# A nanobody against an F5/8 type C domain from Chloropicon

The target is an F5/8 type C domain-containing protein from Chloropicon, of which this sequence may be a single domain. The site consists of several loops around a short stretch of strands, and mixes hydrophobic and charged side chains.

Target: MTDYADQSRGTYVSMATCCDDRHPPESVIDGNPKTFWSTTGLFPQEIVLTLKDQTRISRVNFSSTGVQKLVVSRARDLQPLEFEKLYDTNLSQITGQMQQENKVISFEAKHIKFTIQSGWDNFAAVHKISLQ

Starting nanobody: EVQLQASGGGLVQAGGSLRLSCAASRSISGIFVEGWYRQAPGKQRELVASIYVRGVTEYPDSVKGRFAISRDNAENTVYLQMNSLKPEDTAVYYCNTETLLDRDFWGQGTQVTVSS

The predicted pose of the binder on its target:
Amino acid sequence: MTDYADQSRGTYVSMATCCDDRHPPESVIDGNPKTFWSTTGLFPQEIVLTLKDQTRISRVNFSSTGVQKLVVSRARDLQPLEFEKLYDTNLSQITGQMQQENKVISFEAKHIKFTIQSGWDNFAAVHKISLQ
Amino acid sequence: EVQLQASGGGLVQAGGSLRLSCAASRSISGIFVEGWYRQAPGKQRELVASIYVRGVTEYPDSVKGRFAISRDNAENTVYLQMNSLKPEDTAVYYCNTETLLDRDFWGQGTQVTVSS
Repeated sequence: MTDYADQSRGTYVSMATCCDDRHPPESVIDGNPKTFWSTTGLFPQEIVLTLKDQTRISRVNFSSTGVQKLVVSRARDLQPLEFEKLYDTNLSQITGQMQQENKVISFEAKHIKFTIQSGWDNFAAVHKISLQ
Repeated sequence: EVQLQASGGGLVQAGGSLRLSCAASRSISGIFVEGWYRQAPGKQRELVASIYVRGVTEYPDSVKGRFAISRDNAENTVYLQMNSLKPEDTAVYYCNTETLLDRDFWGQGTQVTVSS
């Protein structure tokens, strides 16, 4: 089972709209269950993962707290600035538990953008993003 | 305002078991990690179990295999099951909840005494 978002496979965060040294955006792909990326400003907030190579993805997993609306977009190697919306989803607030979004979807991408358009509170946290 | 209530301590013979409970007075928003700590007289407080929001649990070697932390979301309660207790487990046990906004909530301690 391969996670193409894993930092060890050459994936990196190429853009994030907010960054806190204590909770940096790289937390979502570092394989560490004790880290998270925390938003530090008003919504929307975005993070872009860039894969080592353009890759066919068949599943997106997103673990978070406080996210209300999530939009996922991709860009291909040859059109790196042309993000195309893949899907959006509304996440329920789960008292005392984190949110889990699992989307079966097939696409090719070099860059994947996660847009937190709104939250249930004045911040949100992203614990892990995985791409299979 | 959230209140943590630790309970379940007591006197037990070596080899026995106890189950500690840490109940929150209401749901805590944005839980990141919940933990149990203990402090024996003259010693520093030490972590004995933690459970992260992603489900990972951690234990120091001194209790690994004997202690188990778990969470009941419906009851807003965290448990510490302590088995094969030893006299060196004697301490006041405290529960703690840390949130994603770096806030800490501590419970009052509950005494555990293990007799030989």

Numbering is sequential along each chain, with no antibody scheme applied. All structures and binding changes here are computed, and none comes from a lab measurement. Each mutant is made from, and compared with, the best design so far, the incumbent.

## CDR3 and the target's aromatic surface

The predicted affinity of the F32E, L100W mutant comes out far behind the starting design. Binder F32 originally packs on target K34 and F36, while binder L100 lies among target F36, T65, F123, A125 and H127. The mutant finds no reliable pose. Either charge replacing a ring or extra bulk could be responsible.

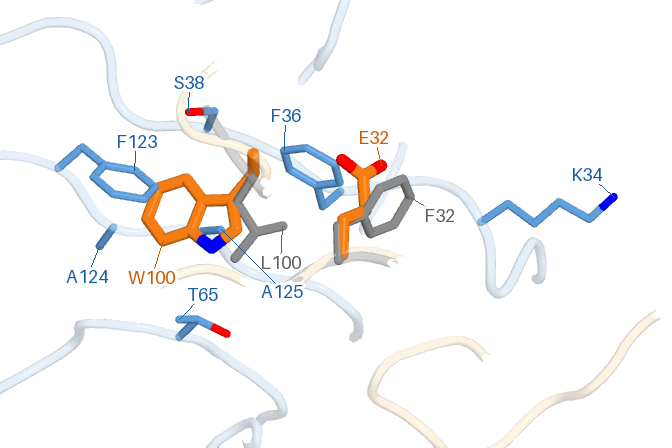
L100W and F32E laid onto the earlier pose near target K34, F36 and F123, with old side chains gray, new ones orange and target residues blue. In every panel, a dashed line is a polar contact in that particular model; the text counts only contacts that most of the models share.

The model estimates that L100S alone diminishes binding. Serine keeps target F36 and hydrogen-bonds to T65, but gives up F123, A125 and H127. Binder D102 also loses its salt bridge to target R22 and hydrogen bond to H23. New contacts elsewhere, including a backbone hydrogen bond from binder I28 to target G96, apparently cannot replace the leucine's packing.

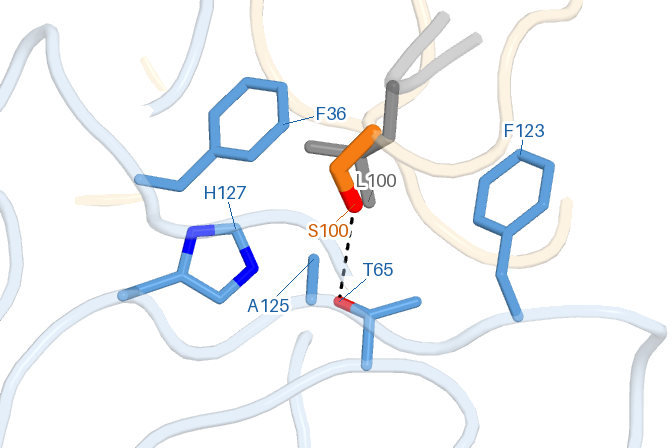
L100S beside target F36, T65, F123, A125 and H127.

## CDR1, CDR2 and the surrounding loops

With I28H and V56L in place, the binder is predicted to bind better, and this mutant becomes the incumbent. Binder residue 28 makes no steady contact before or after, while residue 56 moves its packing from target P33 to K34. The longer leucine may suit the lysine's hydrocarbon stem, though neither substitution is tested alone.

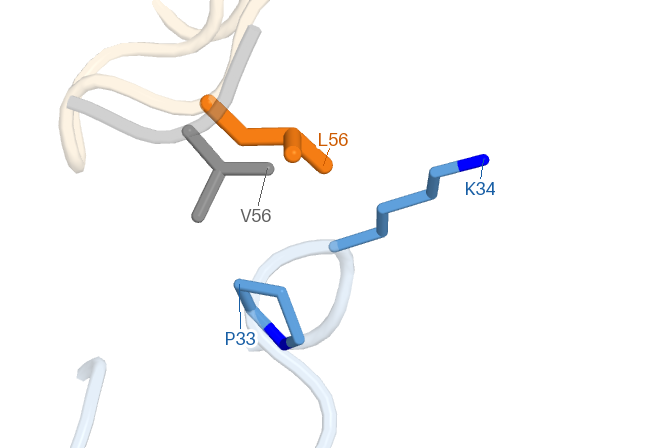
V56L beside target P33 and K34.

The computed affinity of S27E, R54K, L56I, D102Y falls far behind the incumbent, with no dependable pose. In the incumbent, binder S27 rests on target T95, R54 reaches across P33, M98, H127 and K128, L56 meets K34, and D102 pairs with R22 and H23. Tyrosine cannot form that salt bridge, which is one possible cause among several.

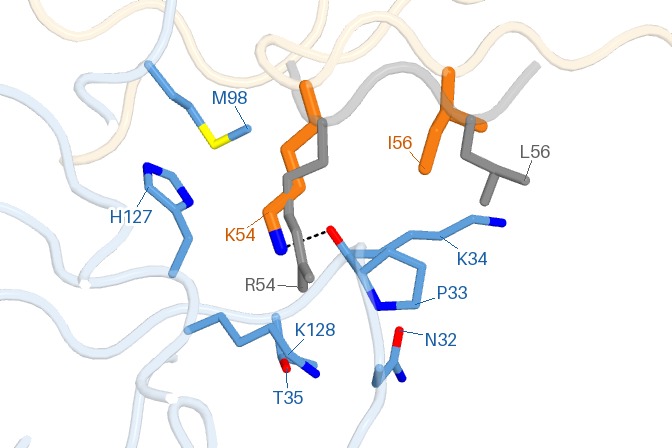
R54K and L56I with target P33, K34, M98, H127 and K128.

The model estimates that R26F, S27T, S29G and V53I together boost binding, and all are carried forward. Binder I53 packs against target M98 and H127, which valine only grazed, plausibly because it has an extra carbon. In CDR1, F26 begins to brush target T95 as T27 leaves it, and G29 lies lightly against target D121 and F123. The credit belongs to the set.

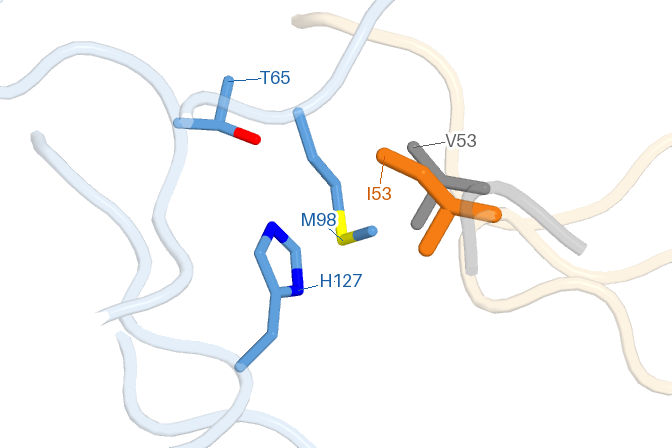
V53I near target T65, M98 and H127.

With F32T, L100S, L101A and D102E, the binder is expected to bind far worse. These substitutions shrink the hydrophobic side chains covering target F36 and F123 and lengthen the acid facing R22. No convincing pose remains, consistent with stripping away so much packing at once.

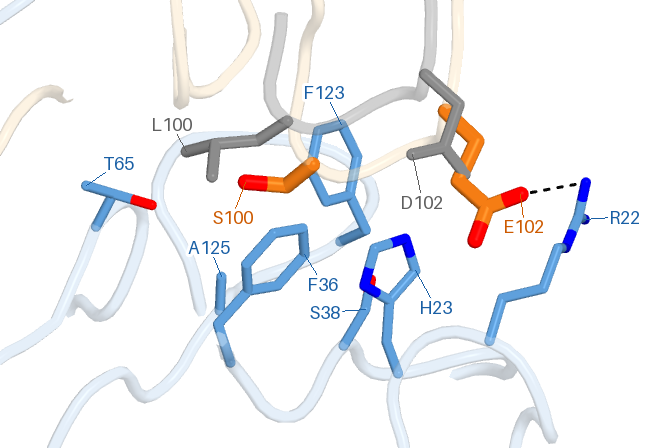
L100S and D102E with target R22, H23, F36 and F123.

## CDR2 beside target M98 and K128

The predicted affinity of the R54M mutant comes out ahead, making it the incumbent. Arginine packs on target P33, M98, H127 and K128, but brings its positive charge close to K128. Methionine keeps that packing without the charge. I infer that relieving the repulsion outweighs losing arginine's hydrogen bond to the backbone of target N32.

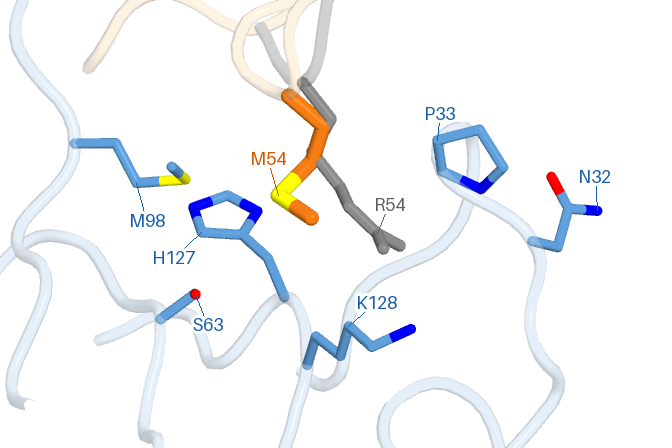
R54M among target N32, P33, M98, H127 and K128.

The model estimates that I53Y sharply diminishes binding. Tyrosine keeps isoleucine's contact with target M98 and adds hydrogen bonds to H127 and the P33 backbone. Its binder neighbour M54, however, loses target M98, H127 and K128. The ring seems to win its contacts at the methionine's expense.

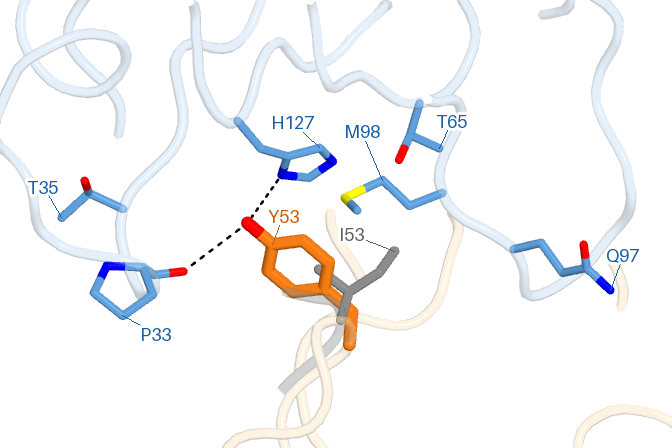
I53Y near target P33, M98 and H127.

With I53F, the binder is predicted to bind worse, though by less than with tyrosine. Phenylalanine retains target M98 and extends onto G96 and Q97. Added contact again brings no benefit, suggesting that an aromatic ring fits here less well than a compact branched chain.

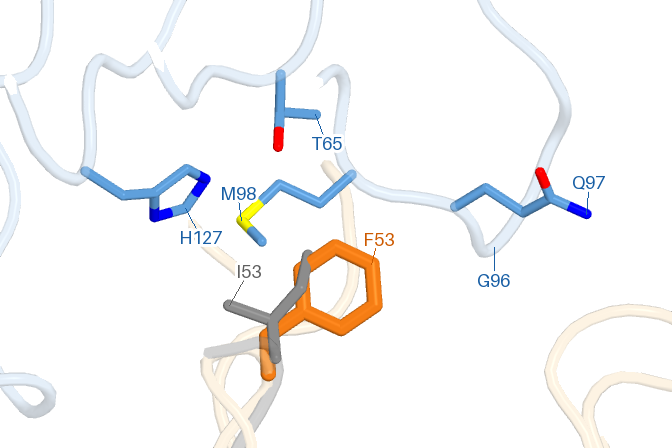
I53F against target G96, Q97 and M98.

## The charged edges

The computed affinity of G29D, E58D, L100I, D102L lands far behind the incumbent. Binder D29 puts a negative charge near target D121, and I100 loses target H127. Binder L102 rests on target R22 but forfeits the salt bridge and the hydrogen bond to H23. Binder D58 preserves the bridge to target K34, so the other substitutions are likelier suspects.

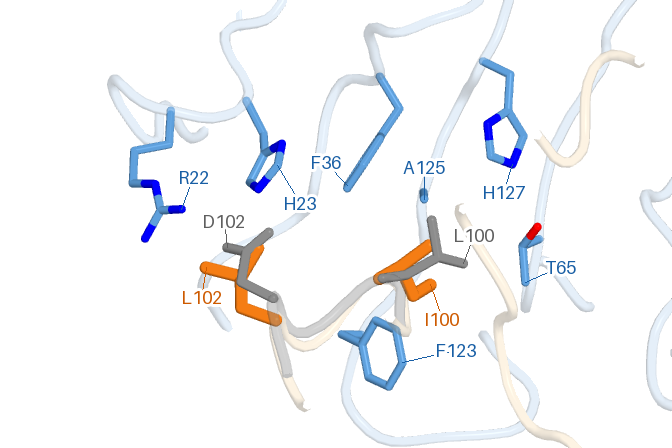
L100I and D102L with target R22, H23, F36, F123 and H127.

The model estimates that G29Y with E58Y greatly weakens binding. The binder loses the salt bridge from E58 to target K34, along with the light touch of G29 on target D121 and F123. Neither tyrosine finds a steady partner, and the pose shifts.

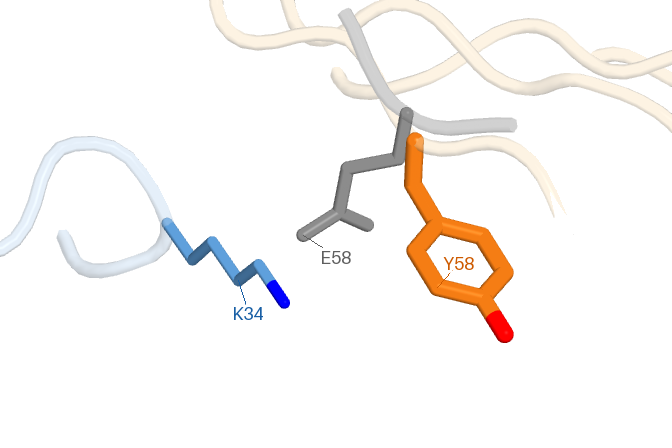
E58Y beside target K34.

## Packing across the three CDRs

With F26R, I53M, M54L and L101S, the binder is expected to bind far worse. Binder residue 26 loses target T95, L54 no longer reaches target K128, and S101 only skims target F123. Binder M53 keeps target M98 and adds Q97. The packing thins in several places, and no single substitution can be blamed.

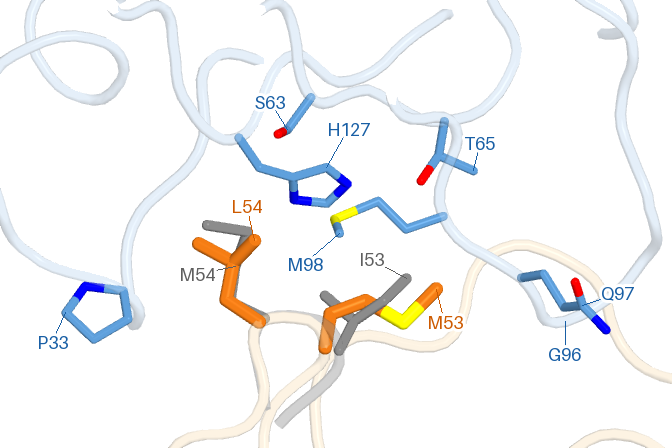
M54L and I53M near target P33, Q97, M98 and H127.

The predicted affinity of L56F, L101F comes out behind. Both rings keep the leucines' partners, target P33 and K34 for binder residue 56 and target F123 for residue 101. Binder M54 loses target P33, which may reflect crowding by the nearby F56.

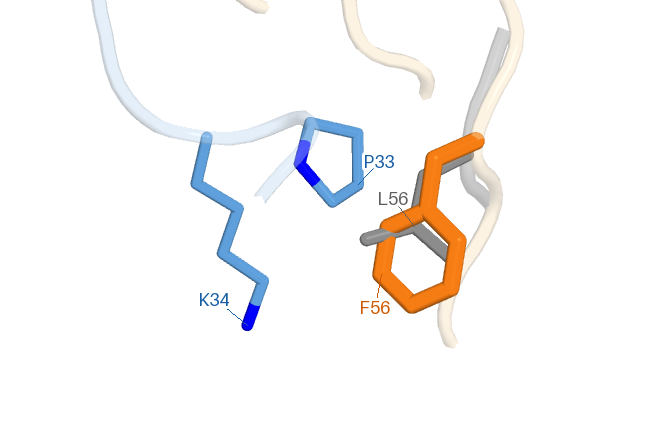
L56F against target P33 and K34.

The model estimates that F32M, Y52I, I53V and D102E together greatly diminish binding. The nanobody docks differently. Binder M32 leaves target K34 and F36 for H23, S38 and F123, I52 moves from target K34 to F36, and V53 abandons target M98. Binder E102 ends up near the like charge of target D20. The aromatics at binder positions 32 and 52 may help hold the original orientation.

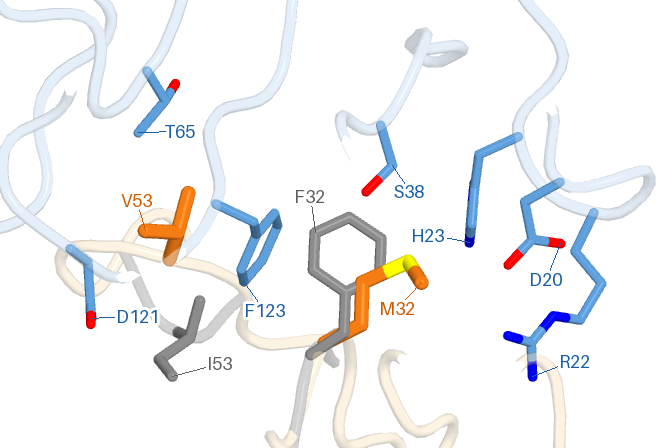
F32M and I53V, with the old binder laid onto the new pose, near target H23, S38, T65, D121 and F123.

With H28Y, the binder is predicted to bind about the same, and the incumbent stays. Binder H28 by now hydrogen-bonds to target D121, whereas tyrosine makes no steady contact. That bond therefore seems to contribute little.

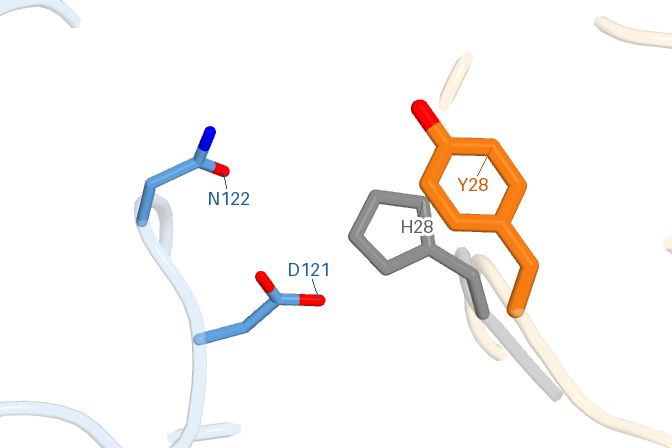
H28Y near target D121 and N122.

The computed affinity of L56Q falls behind the incumbent. Leucine now packs on both target P33 and K34, and glutamine keeps only P33. A polar amide is probably a poorer partner for the lysine's hydrocarbon stem.

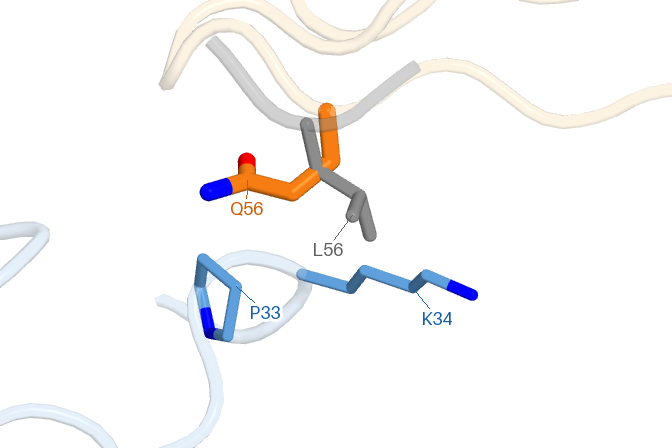
L56Q beside target P33 and K34.

The model estimates that L101W diminishes binding. Tryptophan packs on target F123 just as leucine does, so the contacts do not explain the loss. The larger side chain gains no new partner.

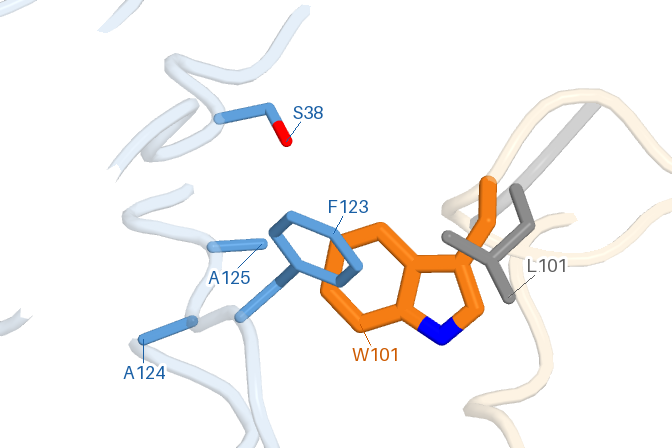
L101W near target S38, F123 and A125.

With L100P, the binder is expected to bind worse. Proline keeps target F36 and F123 but loses T65, A125 and H127, while binder F26 picks up target G96. As with serine, a shorter side chain appears unable to cover this patch.

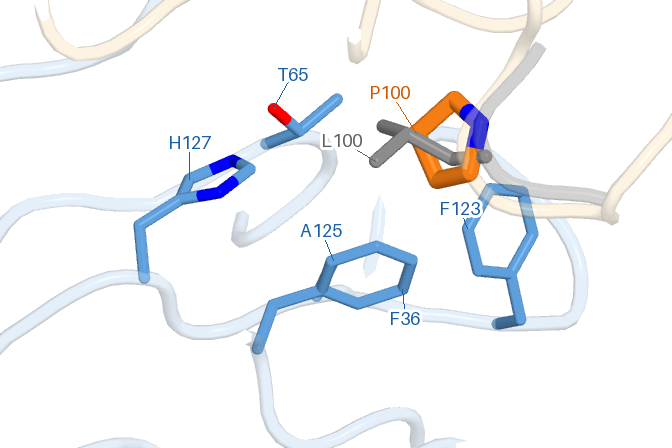
L100P with target F36, T65, F123, A125 and H127.

## The whole interface

The best design is the incumbent established by R54M, carrying R26F, S27T, I28H, S29G, V53I, R54M and V56L. It is predicted to bind far better than the start, with a confidently modelled interface.

Final nanobody: EVQLQASGGGLVQAGGSLRLSCAASFTHGGIFVEGWYRQAPGKQRELVASIYIMGLTEYPDSVKGRFAISRDNAENTVYLQMNSLKPEDTAVYYCNTETLLDRDFWGQGTQVTVSS

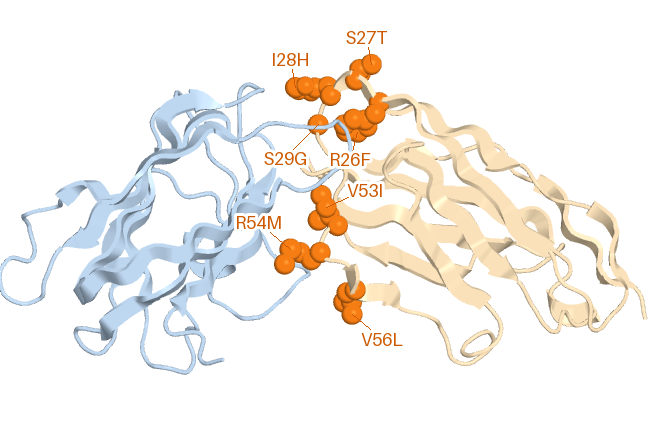
The final complex, with the target pale blue, the binder pale orange and side chains that differ from the start as orange spheres.

The predictions favor a hydrophobic centre built from medium-sized aliphatic side chains. Binder position 100 wants leucine to span target F36, T65, F123, A125 and H127, with another leucine at 101 on target F123. In CDR2, they favor isoleucine at 53 against target M98, uncharged methionine at 54 beside target K128, and leucine at 56 over target P33 and K34.

Around that centre, the favored designs keep binder F32 on target K34 and F36, Y52 and E58 at target K34, and D102 at target R22 and H23. They also pair binder F26 with target T95 and keep glycine at 29. All of these are changed only in combination, so their individual worth is less certain. Binder position 28 accepts histidine or tyrosine.

The predictions argue against positive charge near target K128, aromatic rings at binder 53 and probably 101, a short side chain at 100 and a polar amide at 56. More tentatively, they disfavor an acid near target D121. Extra contacts are no guide in themselves, especially when they displace a neighbour's packing.